# Minibinder variants against a Micromonospora AMP-binding enzyme

The target was an AMP-binding enzyme from Micromonospora, possibly a single domain of it.

Target sequence: MRSTDPTAPTVTVLGDPGRIAGLARRLSTAWRVRHTASLDHVQPGELVLLVHPVVAAVARTRRALPAGCALAVLVPGDADTATIADVLLAGADVCVRDGSTAILAGHLVACHRRLSRAPSPGVDRDPVPAGARPTAVAR

Starting binder: DIISVELLVLPYNIIIFIYKDGEILGAYKIDKEEIEDEETYTLKLYFVDEDGNTYDLVVEIDVSELN

Modelled complex:
């Protein structure tokens, strides 16, 4: 049992695990990363990552997923913008070029945050920092 | 580090391309129906590079200008 917390962020990876070596290390220990050939156990609220899929597989996966799941796609590092757009229009919520597992992890975190952002009446809204960002530091 | 954003506005969707130093980091798709009642849509991205530097990227879209 990797986590008993039903709200723990979970990503199910379909495709070559060698392409995402170290992803679990880049995500916090609260995340569950599953490597599988099947979508049978994916629950609503979870993320799915397809590694280097053909576009038709993106569409099939979108149709097979429960409502409320996020679909991320990792494409080859030389994919052009037209390919990235095709992947998104086929059903992906986010598309990332292969090349950095740290960047992929950041996009998955952002994708999970978007998925978790259901509004609740009466809950304090996260204040948007006025004039905040960029916080990027060139070193 | 130069972060830039490009929008591709389609009839039912918006695609947000995010670049670092001229290279695509990733792209996001938003259905216009998801944001039609908002004045501004905000996408927040947070990541850590190989040297441990943290980056916060906030993309704001003026929804009124999409049509």
């Amino acid at each position: 049992m990797r986590s008993t917390d039903p709200t723990a962020p979970t990503v199910t990876v379909l495709g070559d695990p060698g392409r995402i070596a170290g992803l679990a290390r880049r995500l916090s220990t609260a995340w569950r990363v599953r490597h599988t050939a099947s979508l049978d156990h994916v629950q609503p609220g979870e993320l799915v990552l397809l590694v280097h899929p053909v576009v038709a597989a993106v569409a099939r996966t979108r149709r097979a997923l429960p409502a409320g799941c996020a679909l991320a796609v990792l494409v080859p590092g030389d994919a052009d913008t037209a390919t990235i757009a095709d992947v998104l229009l086929a059903g992906a919520d986010v598309c990332v070029r292969d090349g950095s597992t740290a960047i992929l992890a950041g996009h998955l975190v952002a994708c999970h945050r978007r998925l978790s952002r259901a509004p609740s009446p009466g809950v304090d809204r996260d204040p948007v920092p006025a004039g905040a960002r960029p916080t990027a530091v060139a070193r | 580090d130069i972060i830039s954003v490009e929008l591709l506005v389609l009839p039912y969707n918006i695609i947000i391309f995010i670049y670092k130093d001229g290279e695509i980091l990733g792209a996001y798709k938003i259905d216009k129906e998801e944001i039609e009642d908002e004045e501004t849509y905000t996408l927040k991205l947070y990541f850590v590079d190989e040297d441990g530097n943290t980056y916060d990227l906030v993309v704001e879209i003026d929804v009124s200008e999409l049509n």

All structures and binding effects here were computed rather than measured, and may be mistaken.

## Binder strands 3 and 4 and nearby loops

The first variant changed binder leucine 45 to methionine and tyrosine 46 to proline. The leucine had grazed target His107 and Ala110, and the tyrosine target Gly106. The predicted effect was positive, making this the running best. Met45 packed against target Gly106 and His107, and Pro46 against Gly106, Val109 and Arg113, suggesting a closer fit to that helix.

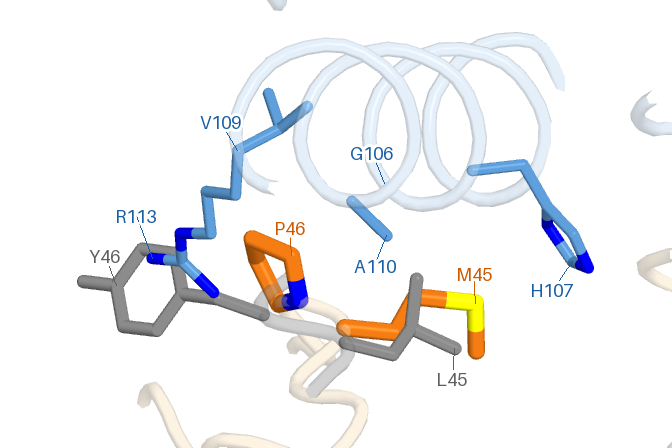
Leucine 45 to methionine and tyrosine 46 to proline near target Gly106, His107 and Val109, with old side chains gray, new ones orange and target residues blue. Only one of the repeated predictions is pictured each time, with dashes for its possible hydrogen bonds; a bond that most other predictions lack is treated as absent in the text.

Next came alanine 27 to leucine and tyrosine 28 to glutamine. The alanine's backbone had hydrogen-bonded to target Cys95, while the tyrosine lay against target Val94, Ala110 and Cys111. A strongly negative predicted effect ruled the pair out. Leu27 reached target Ile84 and Leu88 and Gln28 bonded to target His107, but the binder moved and lost packing on target Thr81. Extra bulk at 27 may have displaced it.

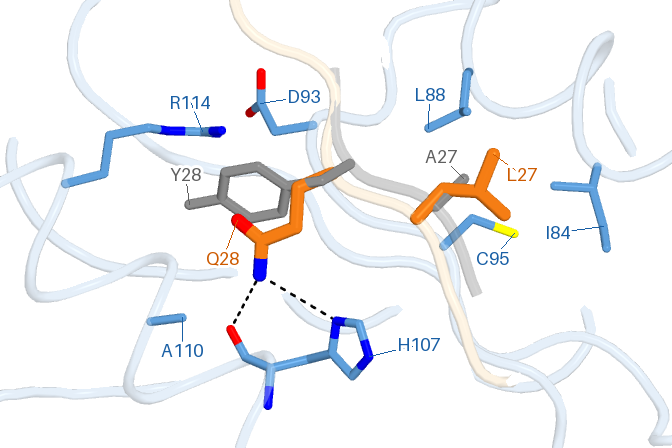
Alanine 27 to leucine and tyrosine 28 to glutamine near target Ile84, Leu88 and His107.

Glutamate 38 to glutamine and tyrosine 41 to arginine altered a salt bridge and a packing contact, both with target Arg117. The predicted effect was strongly negative. Neither new residue held a contact, and the binder shifted, possibly because Arg41 brought positive charge toward an arginine-rich surface.

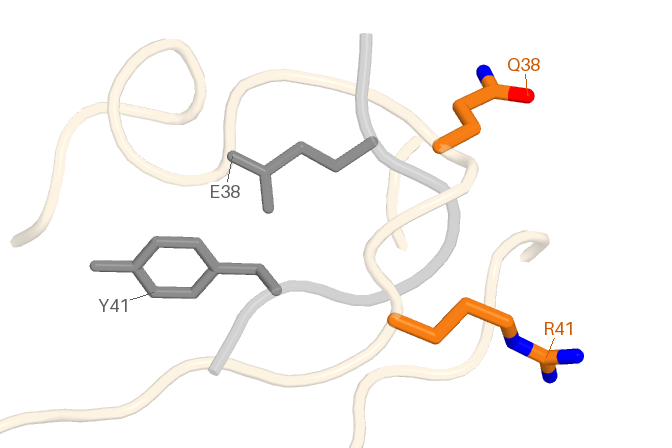
Glutamate 38 to glutamine and tyrosine 41 to arginine, with the old binder laid onto the new pose.

Another variant combined lysine 29 to valine with isoleucine 30 to glutamine. The lysine had hydrogen-bonded to target Leu88, Asp93 and Arg114, and the isoleucine had rested on Arg114. This too had a large negative predicted effect. Val29 kept only packing on target Leu88, Gln30 made no lasting contact, and binder Glu34 lost its salt bridge to target Arg114. Dismantling this polar network was the likely cost.

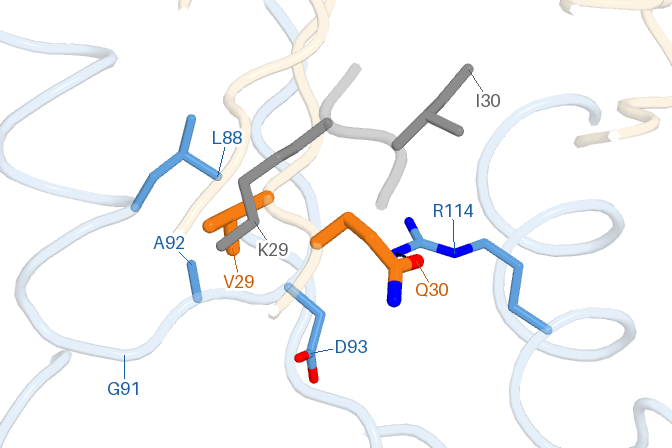
Lysine 29 to valine and isoleucine 30 to glutamine near target Leu88, Asp93 and Arg114.

Glutamate 33 to arginine, at a loop position without steady contacts, accompanied methionine 45 to leucine, at the contact with target Gly106 and His107. The predicted effect was neutral, and the running best stood. The pose changed, with Arg33 free and Leu45 only brushing target Ala110. This hinted that Pro46 had mattered more than Met45 in the first variant.

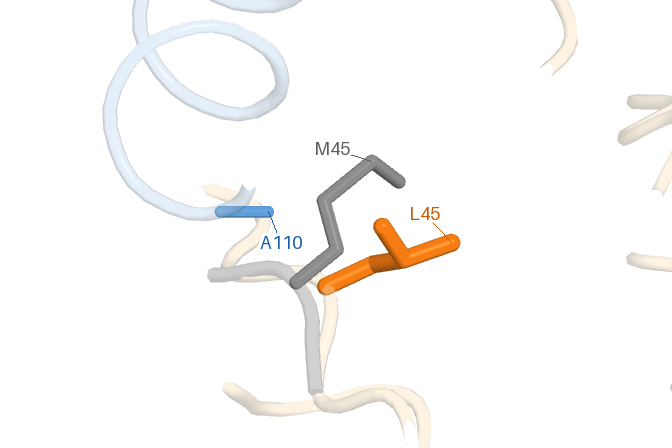
Methionine 45 to leucine beside target Ala110, with the old binder laid onto the new pose.

Alanine 27 to proline and methionine 45 to tryptophan then revisited the backbone bond to target Cys95 and the packing on target Gly106 and His107. The predicted effect was sharply negative, and the binder could not be placed reliably. Proline lacks the amide hydrogen used in strand pairing, and tryptophan may have crowded the helix.

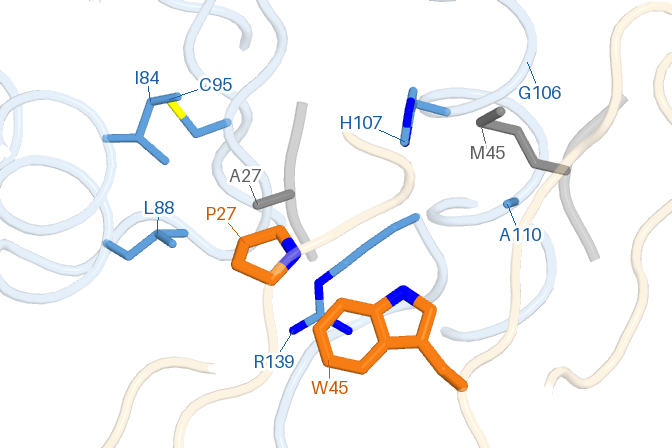
Alanine 27 to proline and methionine 45 to tryptophan near target Cys95, Gly106 and His107.

Isoleucine 30 to glutamine returned with phenylalanine 47 to isoleucine; the old residues had packed on target Arg114 and Ile103, respectively. The pair was strongly negative in its predicted effect. Gln30 bonded to target Arg114, but Ile47 lost touch, the binder moved and its Glu34 salt bridge broke. The new hydrogen bond apparently could not offset these losses.

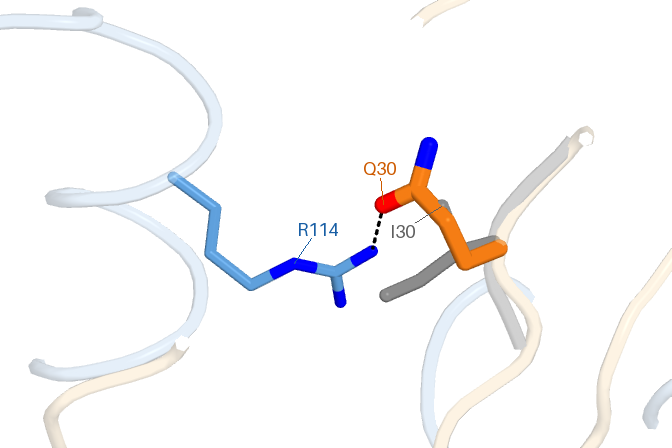
Isoleucine 30 to glutamine beside target Arg114, with the old binder laid onto the new pose.

In the loop, glutamate 33 to aspartate was paired with glutamate 38 to leucine. Only Glu38 had a steady partner, target Arg117. The predicted effect was negligible, and neither edit was kept. Both new residues lacked contacts, so the salt bridge seemed dispensable, pointing to position 41 in the earlier loss with Gln38 and Arg41.

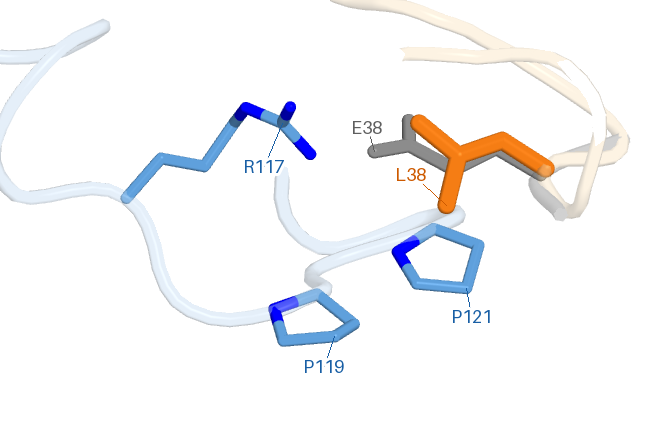
Glutamate 38 to leucine near target Arg117, Pro119 and Pro121, with the old binder laid onto the new pose.

## The outer strands and the face toward target Thr81

Glutamate 6 to lysine and leucine 8 to glutamate changed first-strand residues with no steady target contact. The predicted effect was positive, and both entered the running best. The pose shifted, yet neither new residue engaged the target, so the contacts did not explain the gain.

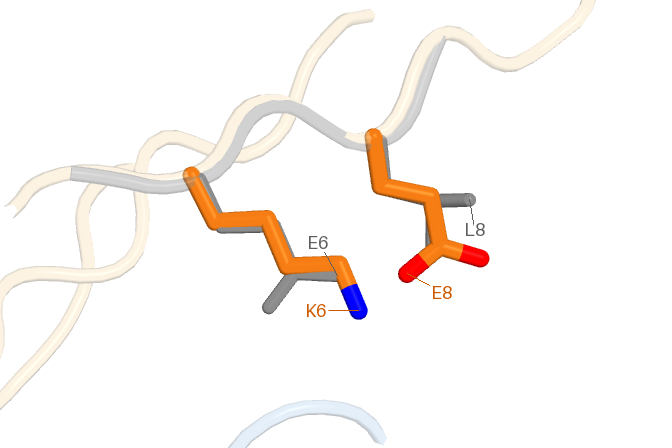
Glutamate 6 to lysine and leucine 8 to glutamate, with the old binder laid onto the new pose.

Tyrosine 19 to glutamine came with isoleucine 24 to tyrosine. The tyrosine had skimmed target Thr81; the isoleucine had packed on target Thr81, Ile84 and Arg97, with a backbone bond to Arg97. A large negative predicted effect followed. Gln19 made no steady contact, Tyr24 lost target Ile84, and binder residues 23 to 25 lost their polar links to target Arg97. The ring was probably too large for the isoleucine's site.

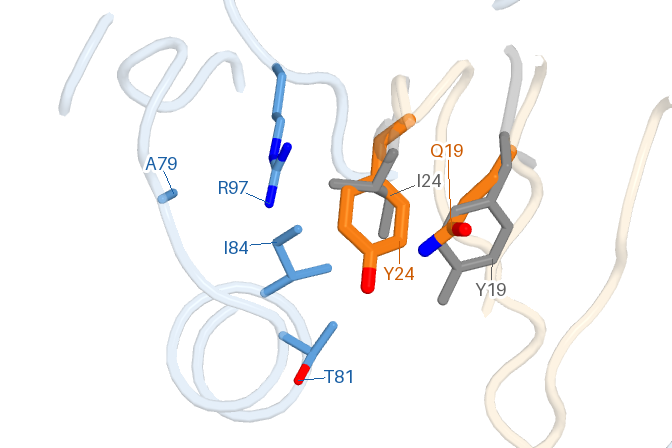
Tyrosine 19 to glutamine and isoleucine 24 to tyrosine near target Thr81, Ile84 and Arg97.

Phenylalanine 47 to histidine and tyrosine 55 to leucine replaced rings lying on target Ile103 and Ala138, respectively. Here the predicted effect was negative. In the shifted pose, Leu55 met target Ala132 and His47 had no stable partner. Like isoleucine before it, histidine seemed unable to reproduce phenylalanine's broad nonpolar contact.

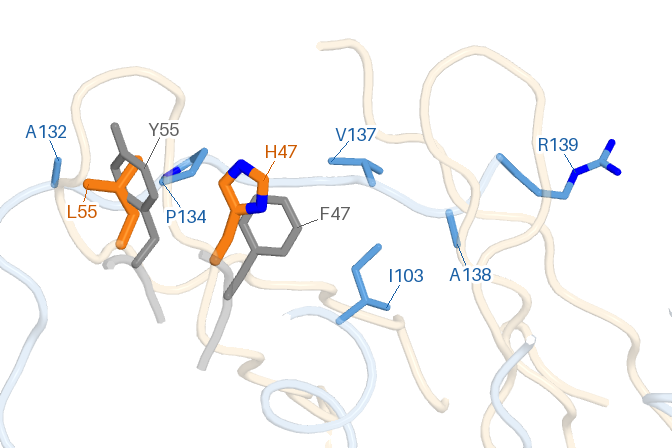
Phenylalanine 47 to histidine and tyrosine 55 to leucine near target Ile103, Ala132 and Ala138.

Phenylalanine 17 to isoleucine and alanine 27 to lysine involved the packing on target Thr81 and the backbone bond to target Cys95. The predicted effect was severely negative, with no dependable binding arrangement. A long, charged residue at 27 probably fitted poorly beside target Ile84 and Leu88, although losing the ring at 17 may have contributed.

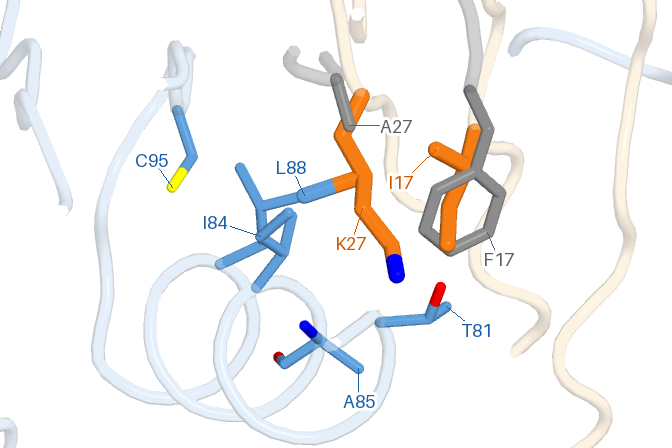
Phenylalanine 17 to isoleucine and alanine 27 to lysine near target Thr81, Ile84, Leu88 and Cys95.

## The pairing with the target's strand

The next edits were glycine 26 to serine and threonine 54 to proline. The glycine had lightly touched target residues 95 to 97 and His107, and the threonine target Arg139. With a positive predicted effect, this became the running best. Ser26 packed on target Val96 and His107 and hydrogen-bonded to the latter, while Pro54 remained marginal. Serine plausibly filled a small gap and satisfied the histidine.

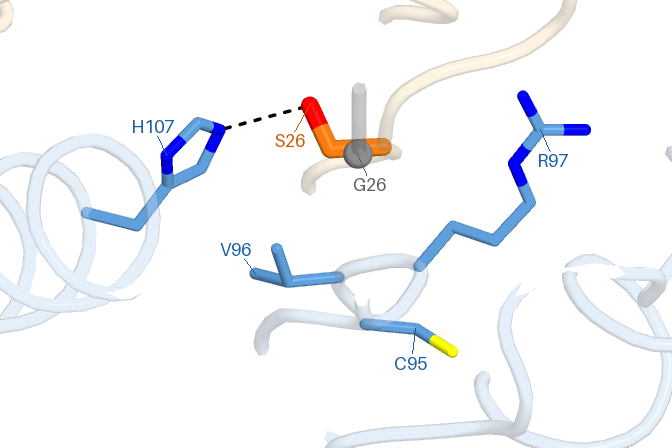
Glycine 26 to serine near target Val96 and His107.

Phenylalanine 17 to tyrosine was then combined with tyrosine 28 to proline. The phenylalanine had rested on target Thr81; the tyrosine had touched target Val94, His107, Ala110, Cys111 and Arg114. The predicted effect was positive, and both edits were carried forward. Pro28 retained only target Val94, but Tyr17 added target Ala85, and binder Tyr19 and Lys29 gained hydrogen bonds to target Thr81 and Ala92, respectively. A compact, rigid residue at 28 may have let its neighbours settle closer.

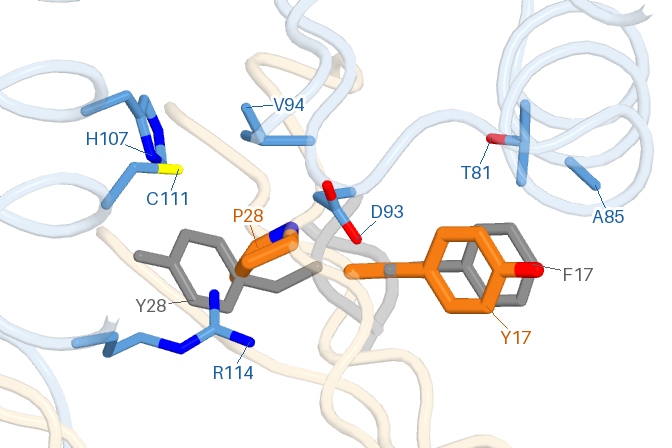
Phenylalanine 17 to tyrosine and tyrosine 28 to proline near target Thr81, Ala85 and Val94.

Lysine 29 to isoleucine was tested with glutamate 60 to methionine. The lysine had bonded to target Leu88, Ala92, Asp93 and Arg114, whereas the glutamate just reached target Arg133. The predicted effect was strongly negative, and no credible pose emerged. Like valine, isoleucine lacks an amine for the target's backbone carbonyls, a likely cause.

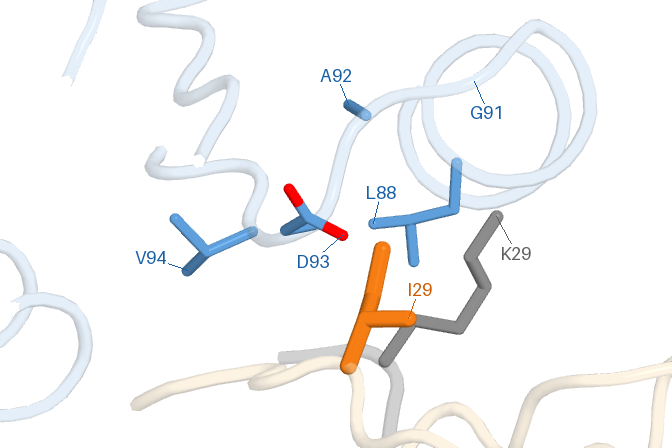
Lysine 29 to isoleucine near target Leu88, Ala92 and Asp93, with the variant laid onto the earlier design's pose.

Isoleucine 24 to leucine and serine 26 to glutamine changed residues seated against target Asp80 and Ile84, and Val96 and His107, respectively. Their predicted effect was heavily negative, leaving the binder's placement uncertain. Glutamine may have overfilled the serine's space, or leucine may have suited the strand less than β-branched isoleucine.

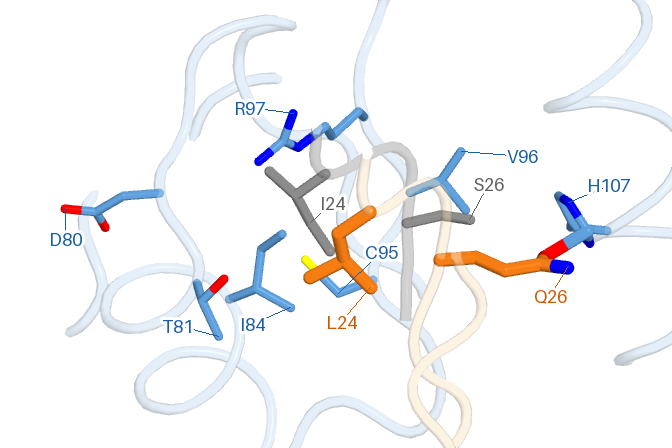
Isoleucine 24 to leucine and serine 26 to glutamine near target Ile84, Val96 and His107.

## The binder's N-terminus and interface margins

Isoleucine 3 to tyrosine, at a position without steady contacts, joined tyrosine 19 to phenylalanine, at the hydrogen bond to target Thr81. The predicted effect was essentially nil, so the running best was retained. Tyr3 met target Pro134, and Phe19 only grazed target Thr81. Either the hydrogen bond mattered little or new peripheral contacts compensated.

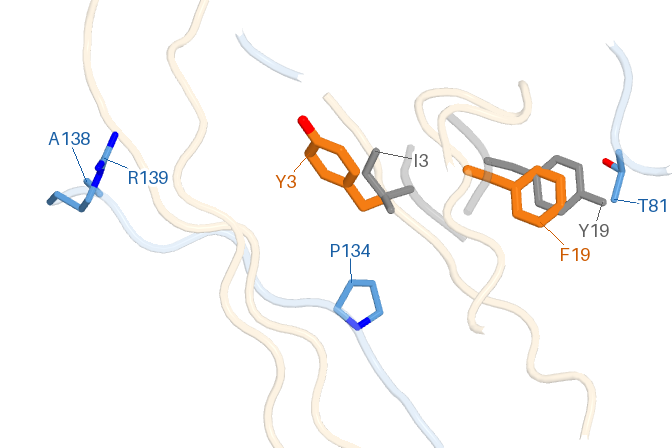
Isoleucine 3 to tyrosine and tyrosine 19 to phenylalanine near target Pro134 and Thr81.

Isoleucine 3 to lysine accompanied leucine 25 to alanine. Only the leucine had engaged the target, packing on Ile103 and pairing with Arg97's backbone. The predicted effect proved strongly negative. Lys3 stayed free; Ala25 kept the backbone bond but lost the packing, and binder Tyr17 and Tyr19 came away from target Thr81. Leucine's bulk probably helped hold the pose.

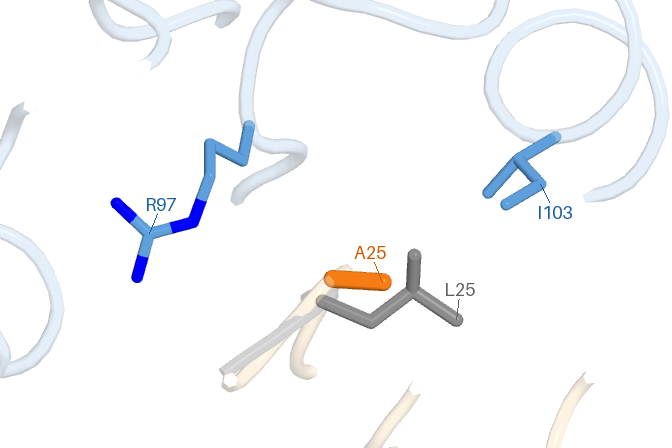
Leucine 25 to alanine near target Arg97 and Ile103.

Isoleucine 3 to methionine came with tyrosine 41 to histidine; of the old residues, only the tyrosine touched the target, lightly, at Arg114. The predicted effect was large and negative. Neither replacement made steady contact, the binder shifted, and its Lys29 and Glu34 lost their links to target Arg114. Tyr41 may have supported this region indirectly.

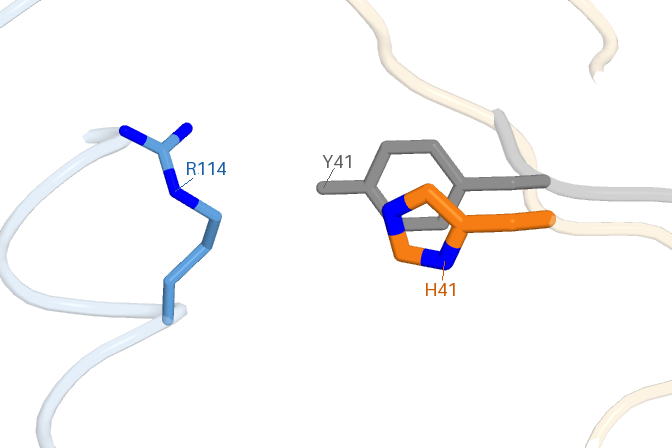
Tyrosine 41 to histidine near target Arg114.

## The resulting interface

The best design overall carried Lys6, Glu8, Tyr17, Ser26, Pro28, Met45, Pro46 and Pro54. Its interface was modelled with confidence, and its predicted binding was far better than the starting binder's.

Final binder: DIISVKLEVLPYNIIIYIYKDGEILSAPKIDKEEIEDEETYTLKMPFVDEDGNPYDLVVEIDVSELN

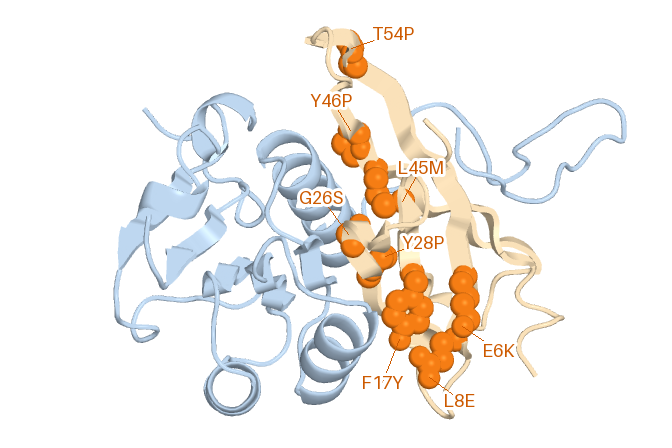
The final complex, with the target pale blue, the binder pale orange and side chains that differ from the start as orange spheres.

The predictions favored a binder strand, residues 24 to 29, paired with the backbone of target residues 93 to 97. Along it they favored isoleucine at 24 against target Ile84, leucine at 25 on target Ile103, serine at 26 bonding to target His107, alanine at 27, proline at 28 on target Val94, and lysine at 29 reaching the backbone of target Leu88 and Ala92.

Around that strand, the preferred model placed an aromatic residue at 17 on target Thr81 and Ala85, and Pro46 and Phe47 on the helix bearing target Gly106. Binder Glu23 and Glu34 formed salt bridges with target Arg97 and Arg114, while positions 33 and 38 appeared tolerant.

Because edits came in pairs, these assignments remain inferences. The predictions disfavored variants with larger residues or proline at 27, glutamine at 26 or 30, branched nonpolar residues at 29, alanine at 25, or replacements for Ile24, Tyr41 or Phe47.